The target is a matrixin family metalloprotease from Flavobacterium sp.

Target sequence: MINLQKKNIADSLDFILGLTSKDISVTKKDKWGKIKTPTYKYADWGIMGLAYCPGNSCIVSTFRIQHPSSKKHFTRFKKVAVHEFGHNLGLPHCPDKTCVMTDAVESVKTIDNAKLELCGKCKSQLD

Starting minibinder: MSLFKNDGFLLLILRRTGSKWTVRYRRRRGDEEEEEEVEVEAESDFSPLDVIANLPASYQRLLN

Every structure and every effect on binding described here comes from computation, not from an experiment.

## Round 1: Positions 11, 14, 21 and 49

Substituting Leu11→Ile, Leu14→Met, Trp21→Tyr and Leu49→Tyr in the binder is likely to be very detrimental to binding relative to the starting design, which remains our template.

The binder's Leu49 sits on its first helix, in a hydrophobic patch formed by target Val82, Phe85, Gly86, Leu89 and Leu118. Tyrosine reaches target Leu126 but loses Phe85 and Gly86, suggesting that a rigid ring fits poorly. On the binder's second strand, Tyr21 gives up the tryptophan's contact with target Phe15. Either loss could outweigh the packing that Met14 adds against Phe15, while position 11 only grazes the target.

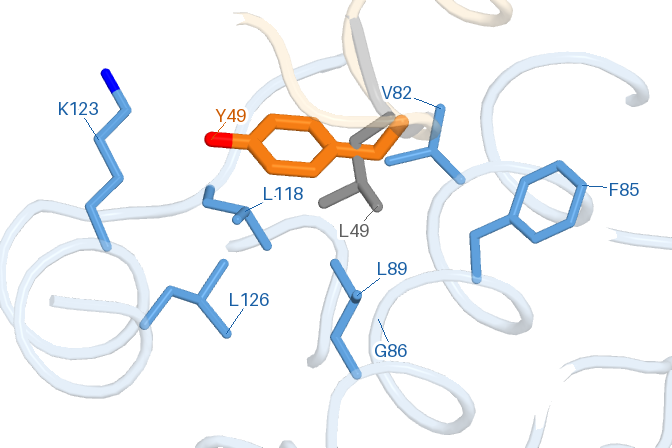
Leu49→Tyr beside target Val82, Phe85, Gly86, Leu89 and Leu126, with the old side chain gray, the new one orange and target residues blue. In every panel, a dashed line is a polar contact in that particular model; a bond that most other predictions lack is treated as absent in the text.

## Round 2: Positions 11, 12, 14 and 49

If Leu11→Gly, Leu12→Ile, Leu14→Phe and Leu49→Met are introduced, predicted binding stays about the same, and we keep the template.

The binder's first strand pairs with a target strand through backbone hydrogen bonds, including those from position 12 to target Leu17 and from position 14 to target Phe15. These survive, and the new side chains add packing, Ile12 on target Leu19 and Phe14 on target Phe15 and Leu17. The flexible Met49 keeps all of leucine's partners. The gains may be too small to matter, or offset by Gly11, since glycine tends to destabilize strands.

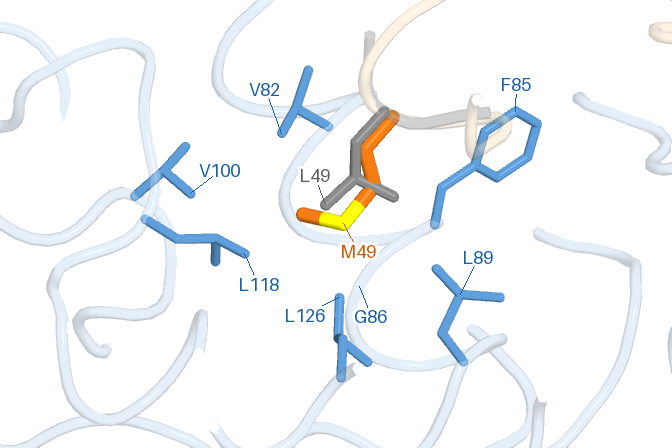
Leu49→Met among target Val82, Phe85, Gly86, Leu89 and Leu118.

## Round 3: Positions 10, 14, 53 and 62

Following Leu10→Lys, Leu14→Met, Ala53→Ser and Leu62→Val, the modelled complex shows impaired binding, so the template stands.

The contacts hardly explain this. Binder Lys10 still pairs with and packs against target Leu19, Ser53 keeps the backbone hydrogen bond to target Lys78, Met14 again adds target Phe15, and Val62 remains peripheral. Binder Phe9 does slip off target Thr20. Placing a charge and a hydroxyl beside target leucines (Leu19 and Leu116, respectively) may carry a cost.

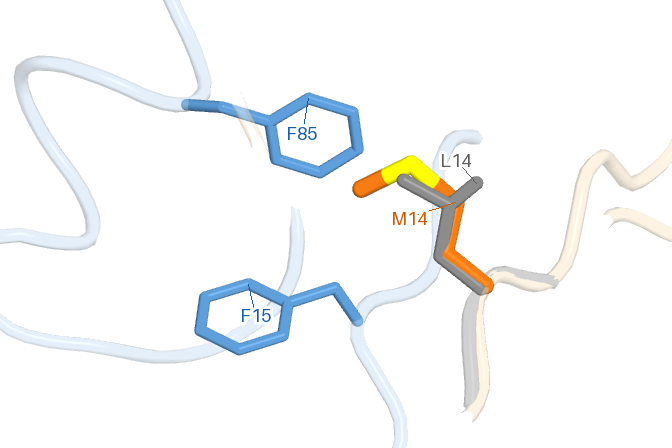
Leu14→Met next to target Phe15 and Phe85.

## Round 4: Positions 8 and 60

With Gly8→Asn and Gln60→Met, the binder is expected to bind much as before, and neither is kept.

Binder position 8 lies in a loop and only brushes the target with either residue. Gln60, on the binder's second helix, rests against target Ser70 and Phe74. Methionine has a similar length, keeps those neighbors and adds target Lys71, apparently to little effect.

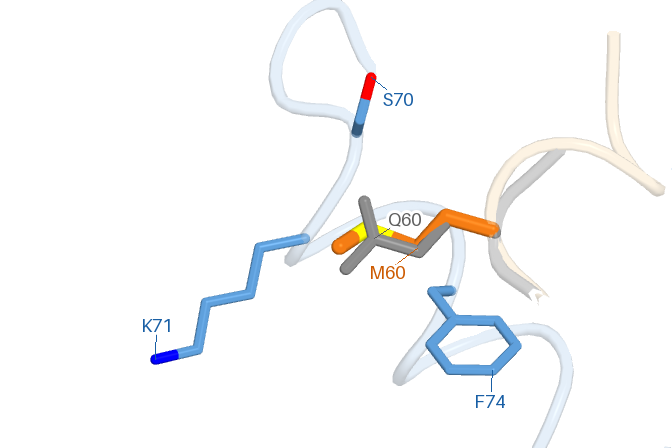
Gln60→Met beside target Ser70, Lys71 and Phe74.

## Round 5: Positions 48, 52, 55 and 57

The combination of Pro48→Ile, Ile52→Phe, Leu55→Trp and Ala57→Ile is predicted to hurt binding badly and is dropped.

Binder Ile48 keeps proline's partners, target Phe15, Phe85 and Leu89. Phe52, however, leaves target Lys78 and Val82 for Leu17, Phe77 and Ala81, while Trp55 and Ile57 both press onto target Phe74. Established contacts disappear elsewhere: binder Phe9, Leu14 and Leu49 lose target Leu19, Phe85 and Gly86, respectively. The added bulk plausibly pries a snug interface out of alignment.

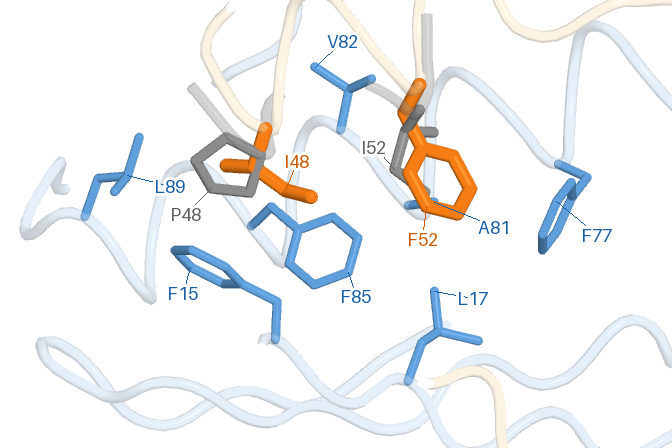
Ile52→Phe and Pro48→Ile with target Phe15, Leu17, Phe77, Ala81, Val82, Phe85 and Leu89.

## Round 6: Positions 9 and 59

Phe9→Thr with Tyr59→Trp is likely to be neutral for binding, leaving the template in place.

The binder's loop residue Phe9 lies across target Gly18, Leu19 and Thr20, whereas threonine makes no lasting contact. On the second helix, Trp59 packs against target Phe74 just as tyrosine does. Unless the two effects cancel, the ring at position 9 contributes less than its contacts suggest.

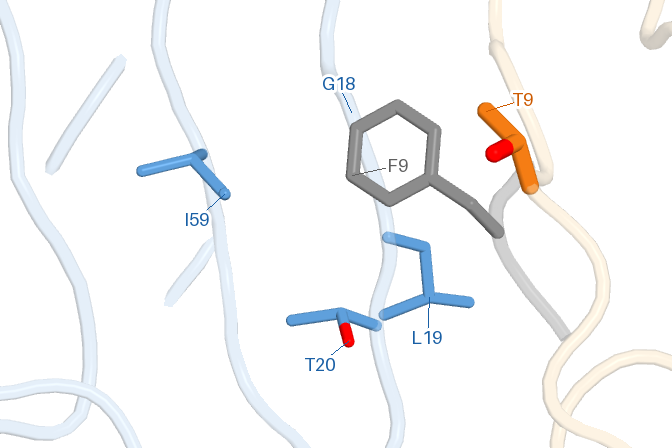
Phe9→Thr near target Gly18, Leu19 and Thr20.

## Round 7: Positions 11, 53, 60 and 63

If Leu11→Tyr, Ala53→Arg, Gln60→Asp and Leu63→Phe go in together, binding is predicted to weaken. The template is unchanged.

The contacts alone would suggest otherwise. Binder Arg53 adds a hydrogen bond to the backbone of target Leu116, and Asp60 forms one with target Ser70. Phe63 keeps target His73, Phe74 and Phe77 while reaching Leu19 and Thr62, and Tyr11 stays marginal. Crowding or the cost of shielding charges from water could be responsible, but no single culprit emerges.

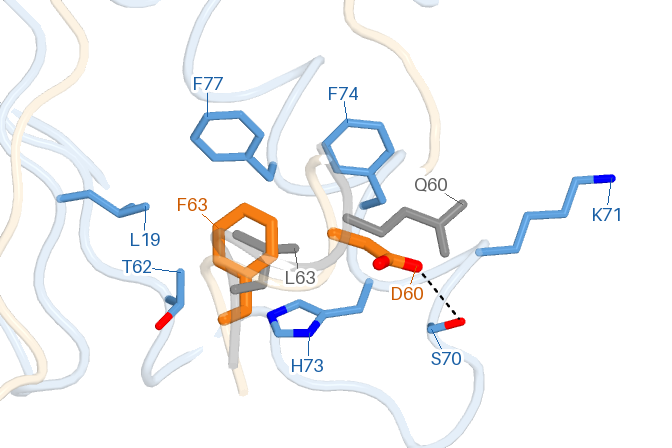
Leu63→Phe and Gln60→Asp with target Leu19, Thr62, Ser70, His73, Phe74 and Phe77.

## Round 8: Positions 17 and 60

Following Thr17→Ser and Gln60→Glu, computed binding is essentially unchanged, and neither is carried forward.

Binder Thr17, on the first strand, has only a glancing contact with target Asp11 to lose. Glu60 preserves glutamine's shape, stays against target Phe74 and hydrogen-bonds to target Ser70. A surface bond like this competes with water, which may be why it brings no clear gain.

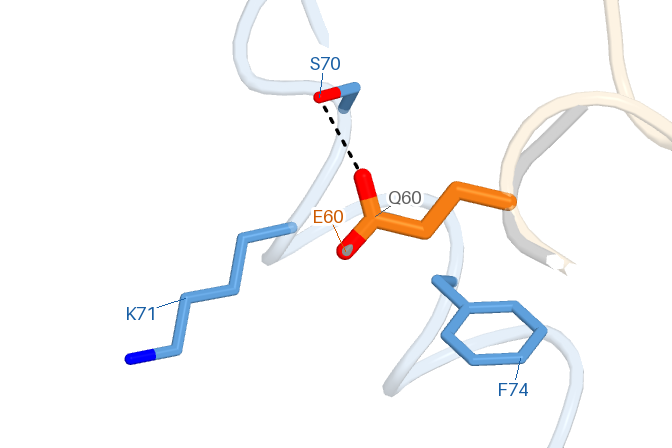
Gln60→Glu beside target Ser70, Lys71 and Phe74.

## Round 9: Positions 12 and 49

With Leu12→Ile and Leu49→Met, the binder is predicted to hold the target about as well as the template, which we retain.

These substitutions from round 2 now appear without the other pair. Binder Ile12 keeps its backbone bond to target Leu17 and packs against that residue too. Met49 covers the same hydrophobic patch as leucine and extends to target Leu91. Both sites seem to tolerate a similarly sized nonpolar replacement.

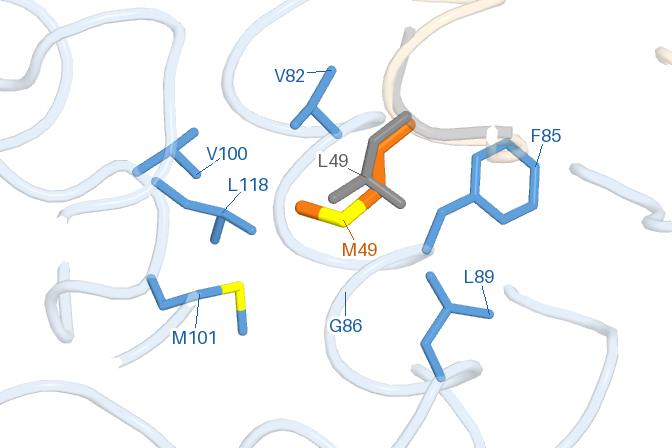
Leu49→Met with target Val82, Phe85, Gly86, Leu89 and Leu118.

## Round 10: Positions 59 and 60

The change of Tyr59→Phe and Gln60→Phe hurts predicted binding and is set aside.

Binder Phe60 leaves target Ser70 and settles against His73, Phe74 and Phe77, the surface that binder Leu63 already uses. Leu63 shifts from His73 toward target Leu19, and Phe59 loses its hold on target Phe74. The new ring at 60 may be displacing its neighbors, although the missing hydroxyl at 59 could also matter.

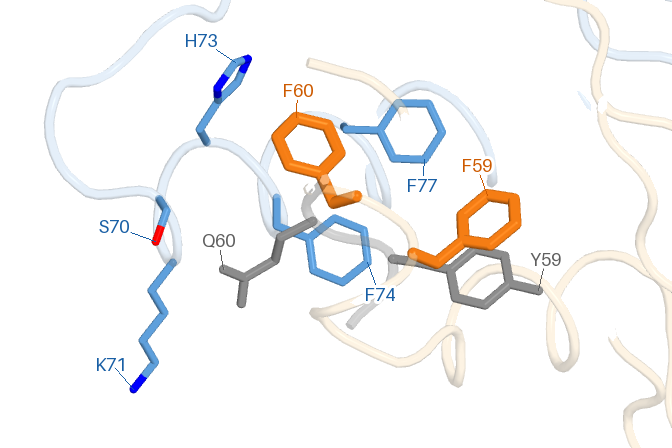
Gln60→Phe and Tyr59→Phe with target Ser70, His73, Phe74 and Phe77.

## Round 11: Positions 12 and 55

Leu12→Lys with Leu55→Met is likely to be severely detrimental to binding, and the template stays.

The variant cannot be placed reliably on the target, so only the old contacts offer clues. Binder Leu12 lies within the paired strand, bonded to target Leu17, and lysine would bring a charge into those nonpolar surroundings. Leu55, in the loop between the binder's helices, hydrogen-bonds through its backbone to target Lys78, and replacing it might disturb that loop.

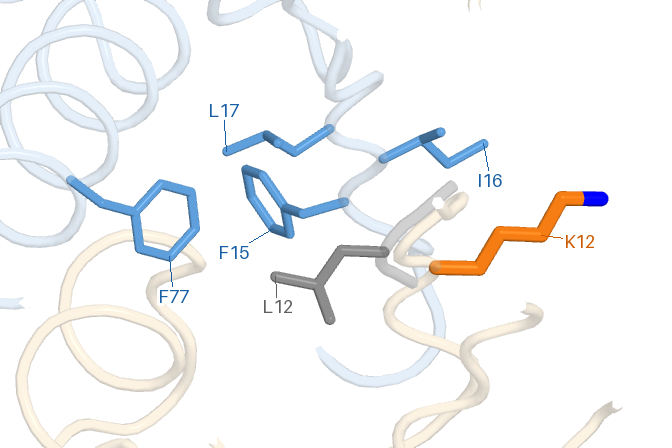
Leu12→Lys, overlaid on the template's pose, near target Phe15, Ile16, Leu17 and Phe77.

## Round 12: Positions 12 and 55 again

If Leu12→Lys is instead combined with Leu55→Phe, predicted binding again falls sharply, and the pair is discarded.

Once more, no trustworthy bound arrangement emerges. The shared lysine is the natural suspect, given that isoleucine is tolerated opposite target Leu17. Yet every variant that replaces binder Leu55, including round 5, also fares very poorly, so the two positions cannot be separated.

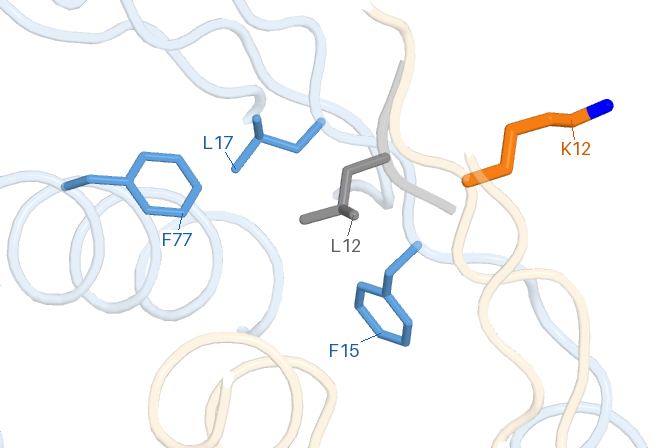
Leu12→Lys, overlaid on the template's pose, beside target Phe15, Leu17 and Phe77.

## Round 13: Positions 25 and 48

Following Tyr25→Trp and Pro48→Val, the modelled complex shows improved binding, and this design becomes the template.

Binder Val48 meets the same target residues as proline: Phe15, Phe85 and Leu89. Position 25, on the second strand, has no stable target contact before or after. Elsewhere, binder Asp7 picks up target Lys22, while Ile52 loses its packing on target Lys78. These shifts offer little explanation. Valine may fit the nonpolar surface more closely, or tryptophan may steady the binder's fold.

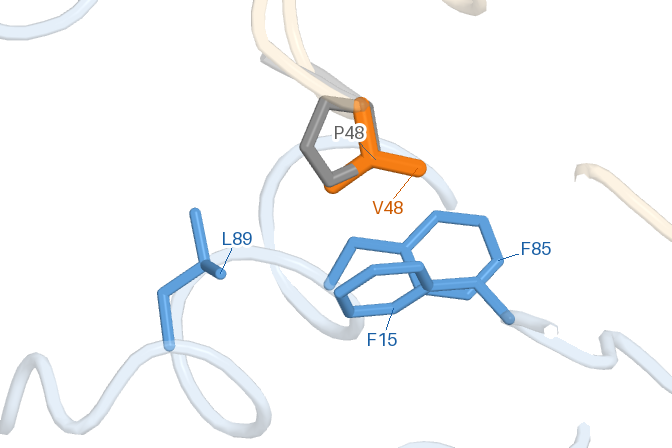
Pro48→Val against target Phe15, Phe85 and Leu89.

## Round 14: Positions 10 and 62

With Leu10→Ser and Leu62→Gln, the binder is expected to bind less tightly than the new template, so both are dropped.

Binder Ser10 preserves the backbone bond to target Leu19 but no longer packs against it. Gln62, on the second helix, loses leucine's light touch on the same residue. Binder Trp25 now contacts Leu19, while Asp7 leaves target Lys22. Together with round 3, this suggests that Leu19 prefers nonpolar neighbors.

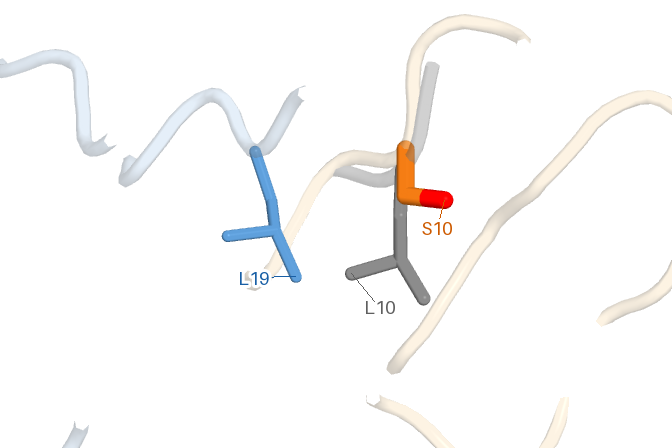
Leu10→Ser next to target Leu19.

## Round 15: Positions 9, 10, 13 and 44

The set of Phe9→Ile, Leu10→Val, Ile13→Arg and Ser44→Pro is predicted to help binding, and all four enter the template.

Binder Arg13 trades isoleucine's packing on target Asp14 and Ile16 for a salt bridge with Asp14, a natural match for that acidic side chain. Val10, a good strand former, keeps both the backbone bond and the packing with target Leu19. Ile9 largely gives up the ring's contacts, echoing round 6, and Pro44 may stiffen a loop away from the interface. Binder Arg16, Ile52 and Leu55 also gain packing on target Leu13, Lys78 and Phe74, respectively. The credit belongs to the set as a whole.

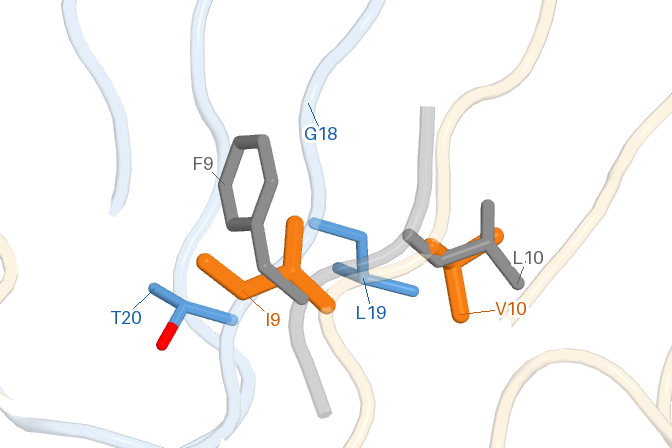
Leu10→Val and Phe9→Ile with target Gly18, Leu19 and Thr20.

## Round 16: Positions 10, 13, 49 and 62

Relative to this template, Val10→Ile, Arg13→Ile, Leu49→Val and Leu62→Val are likely to be detrimental to binding, and none is adopted.

Binder Ile10 behaves like valine, but Ile13 forfeits the salt bridge to target Asp14. The shorter Val49 no longer reaches target Gly86 or Leu89, probably leaving that patch underfilled. Binder Leu62, which packs on target Phe77 in this template, gives way to a valine that touches Leu19 instead. Any of these losses could contribute.

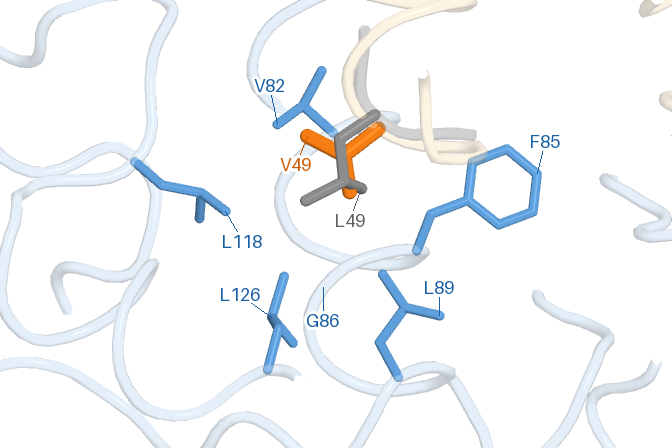
Leu49→Val among target Val82, Phe85, Gly86, Leu89 and Leu118.

## Round 17: Positions 48, 53, 57 and 63

If Val48→Met, Ala53→Gln, Ala57→Leu and Leu63→His are introduced, binding is predicted to weaken drastically, and the template holds.

With no dependable model of the complex, the cause is uncertain. Binder positions 48, 53 and 57 all grow, next to target Phe85, Leu116 and Phe74, respectively, and may crowd the interface. His63 would also put a polar ring where leucine packs against target His73, Phe74 and Phe77.

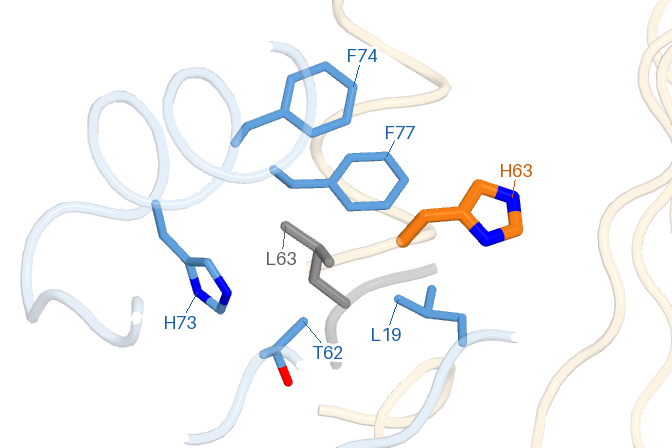
Leu63→His near target Leu19, Thr62, His73, Phe74 and Phe77.

## The final design

The best design overall comes from round 15 and carries Phe9→Ile, Leu10→Val, Ile13→Arg, Tyr25→Trp, Ser44→Pro and Pro48→Val. Its interface is modelled with confidence, and its predicted binding is far better than that of the starting design.

Final sequence: MSLFKNDGIVLLRLRRTGSKWTVRWRRRRGDEEEEEEVEVEAEPDFSVLDVIANLPASYQRLLN

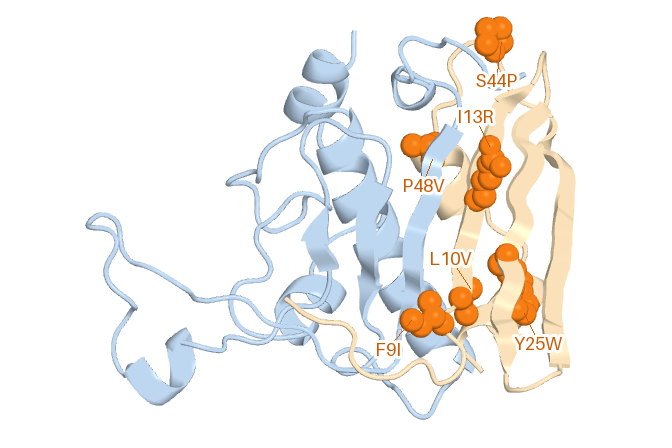
The final complex, with the target pale blue, the binder pale orange and the side chains that differ from the start shown as orange spheres.

## What this target wants

The predictions favor a binder strand that pairs, through positions 10, 12, 14 and 16, with the backbone of target Leu19, Leu17, Phe15 and Leu13. The favored side chains are nonpolar at 10, 12 and 14, with arginine at 13 facing target Asp14 and tryptophan at 21 against target Phe15.

Along the target's helical surface, they favor fit over bulk. That means valine at binder position 48, leucine or methionine at 49 and isoleucine at 52 around target Val82, Phe85 and Leu89, with a small alanine at 53 by target Lys78 and Leu116. Binder leucines at 55, 62 and 63 and tyrosine or tryptophan at 59 cover target Phe74 and Phe77. Position 9 is forgiving, and position 60 accepts glutamine, glutamate or methionine.

Since substitutions always come in groups here, the warnings are tentative. The predictions disfavor designs with lysine or serine at binder position 10, lysine at 12, tyrosine or valine at 49, rings at 52, 60 or 63, larger residues at 53 or 57, or replacements for Leu55 or Leu62. Extra contacts alone do not reliably improve predicted binding, particularly when they displace existing ones.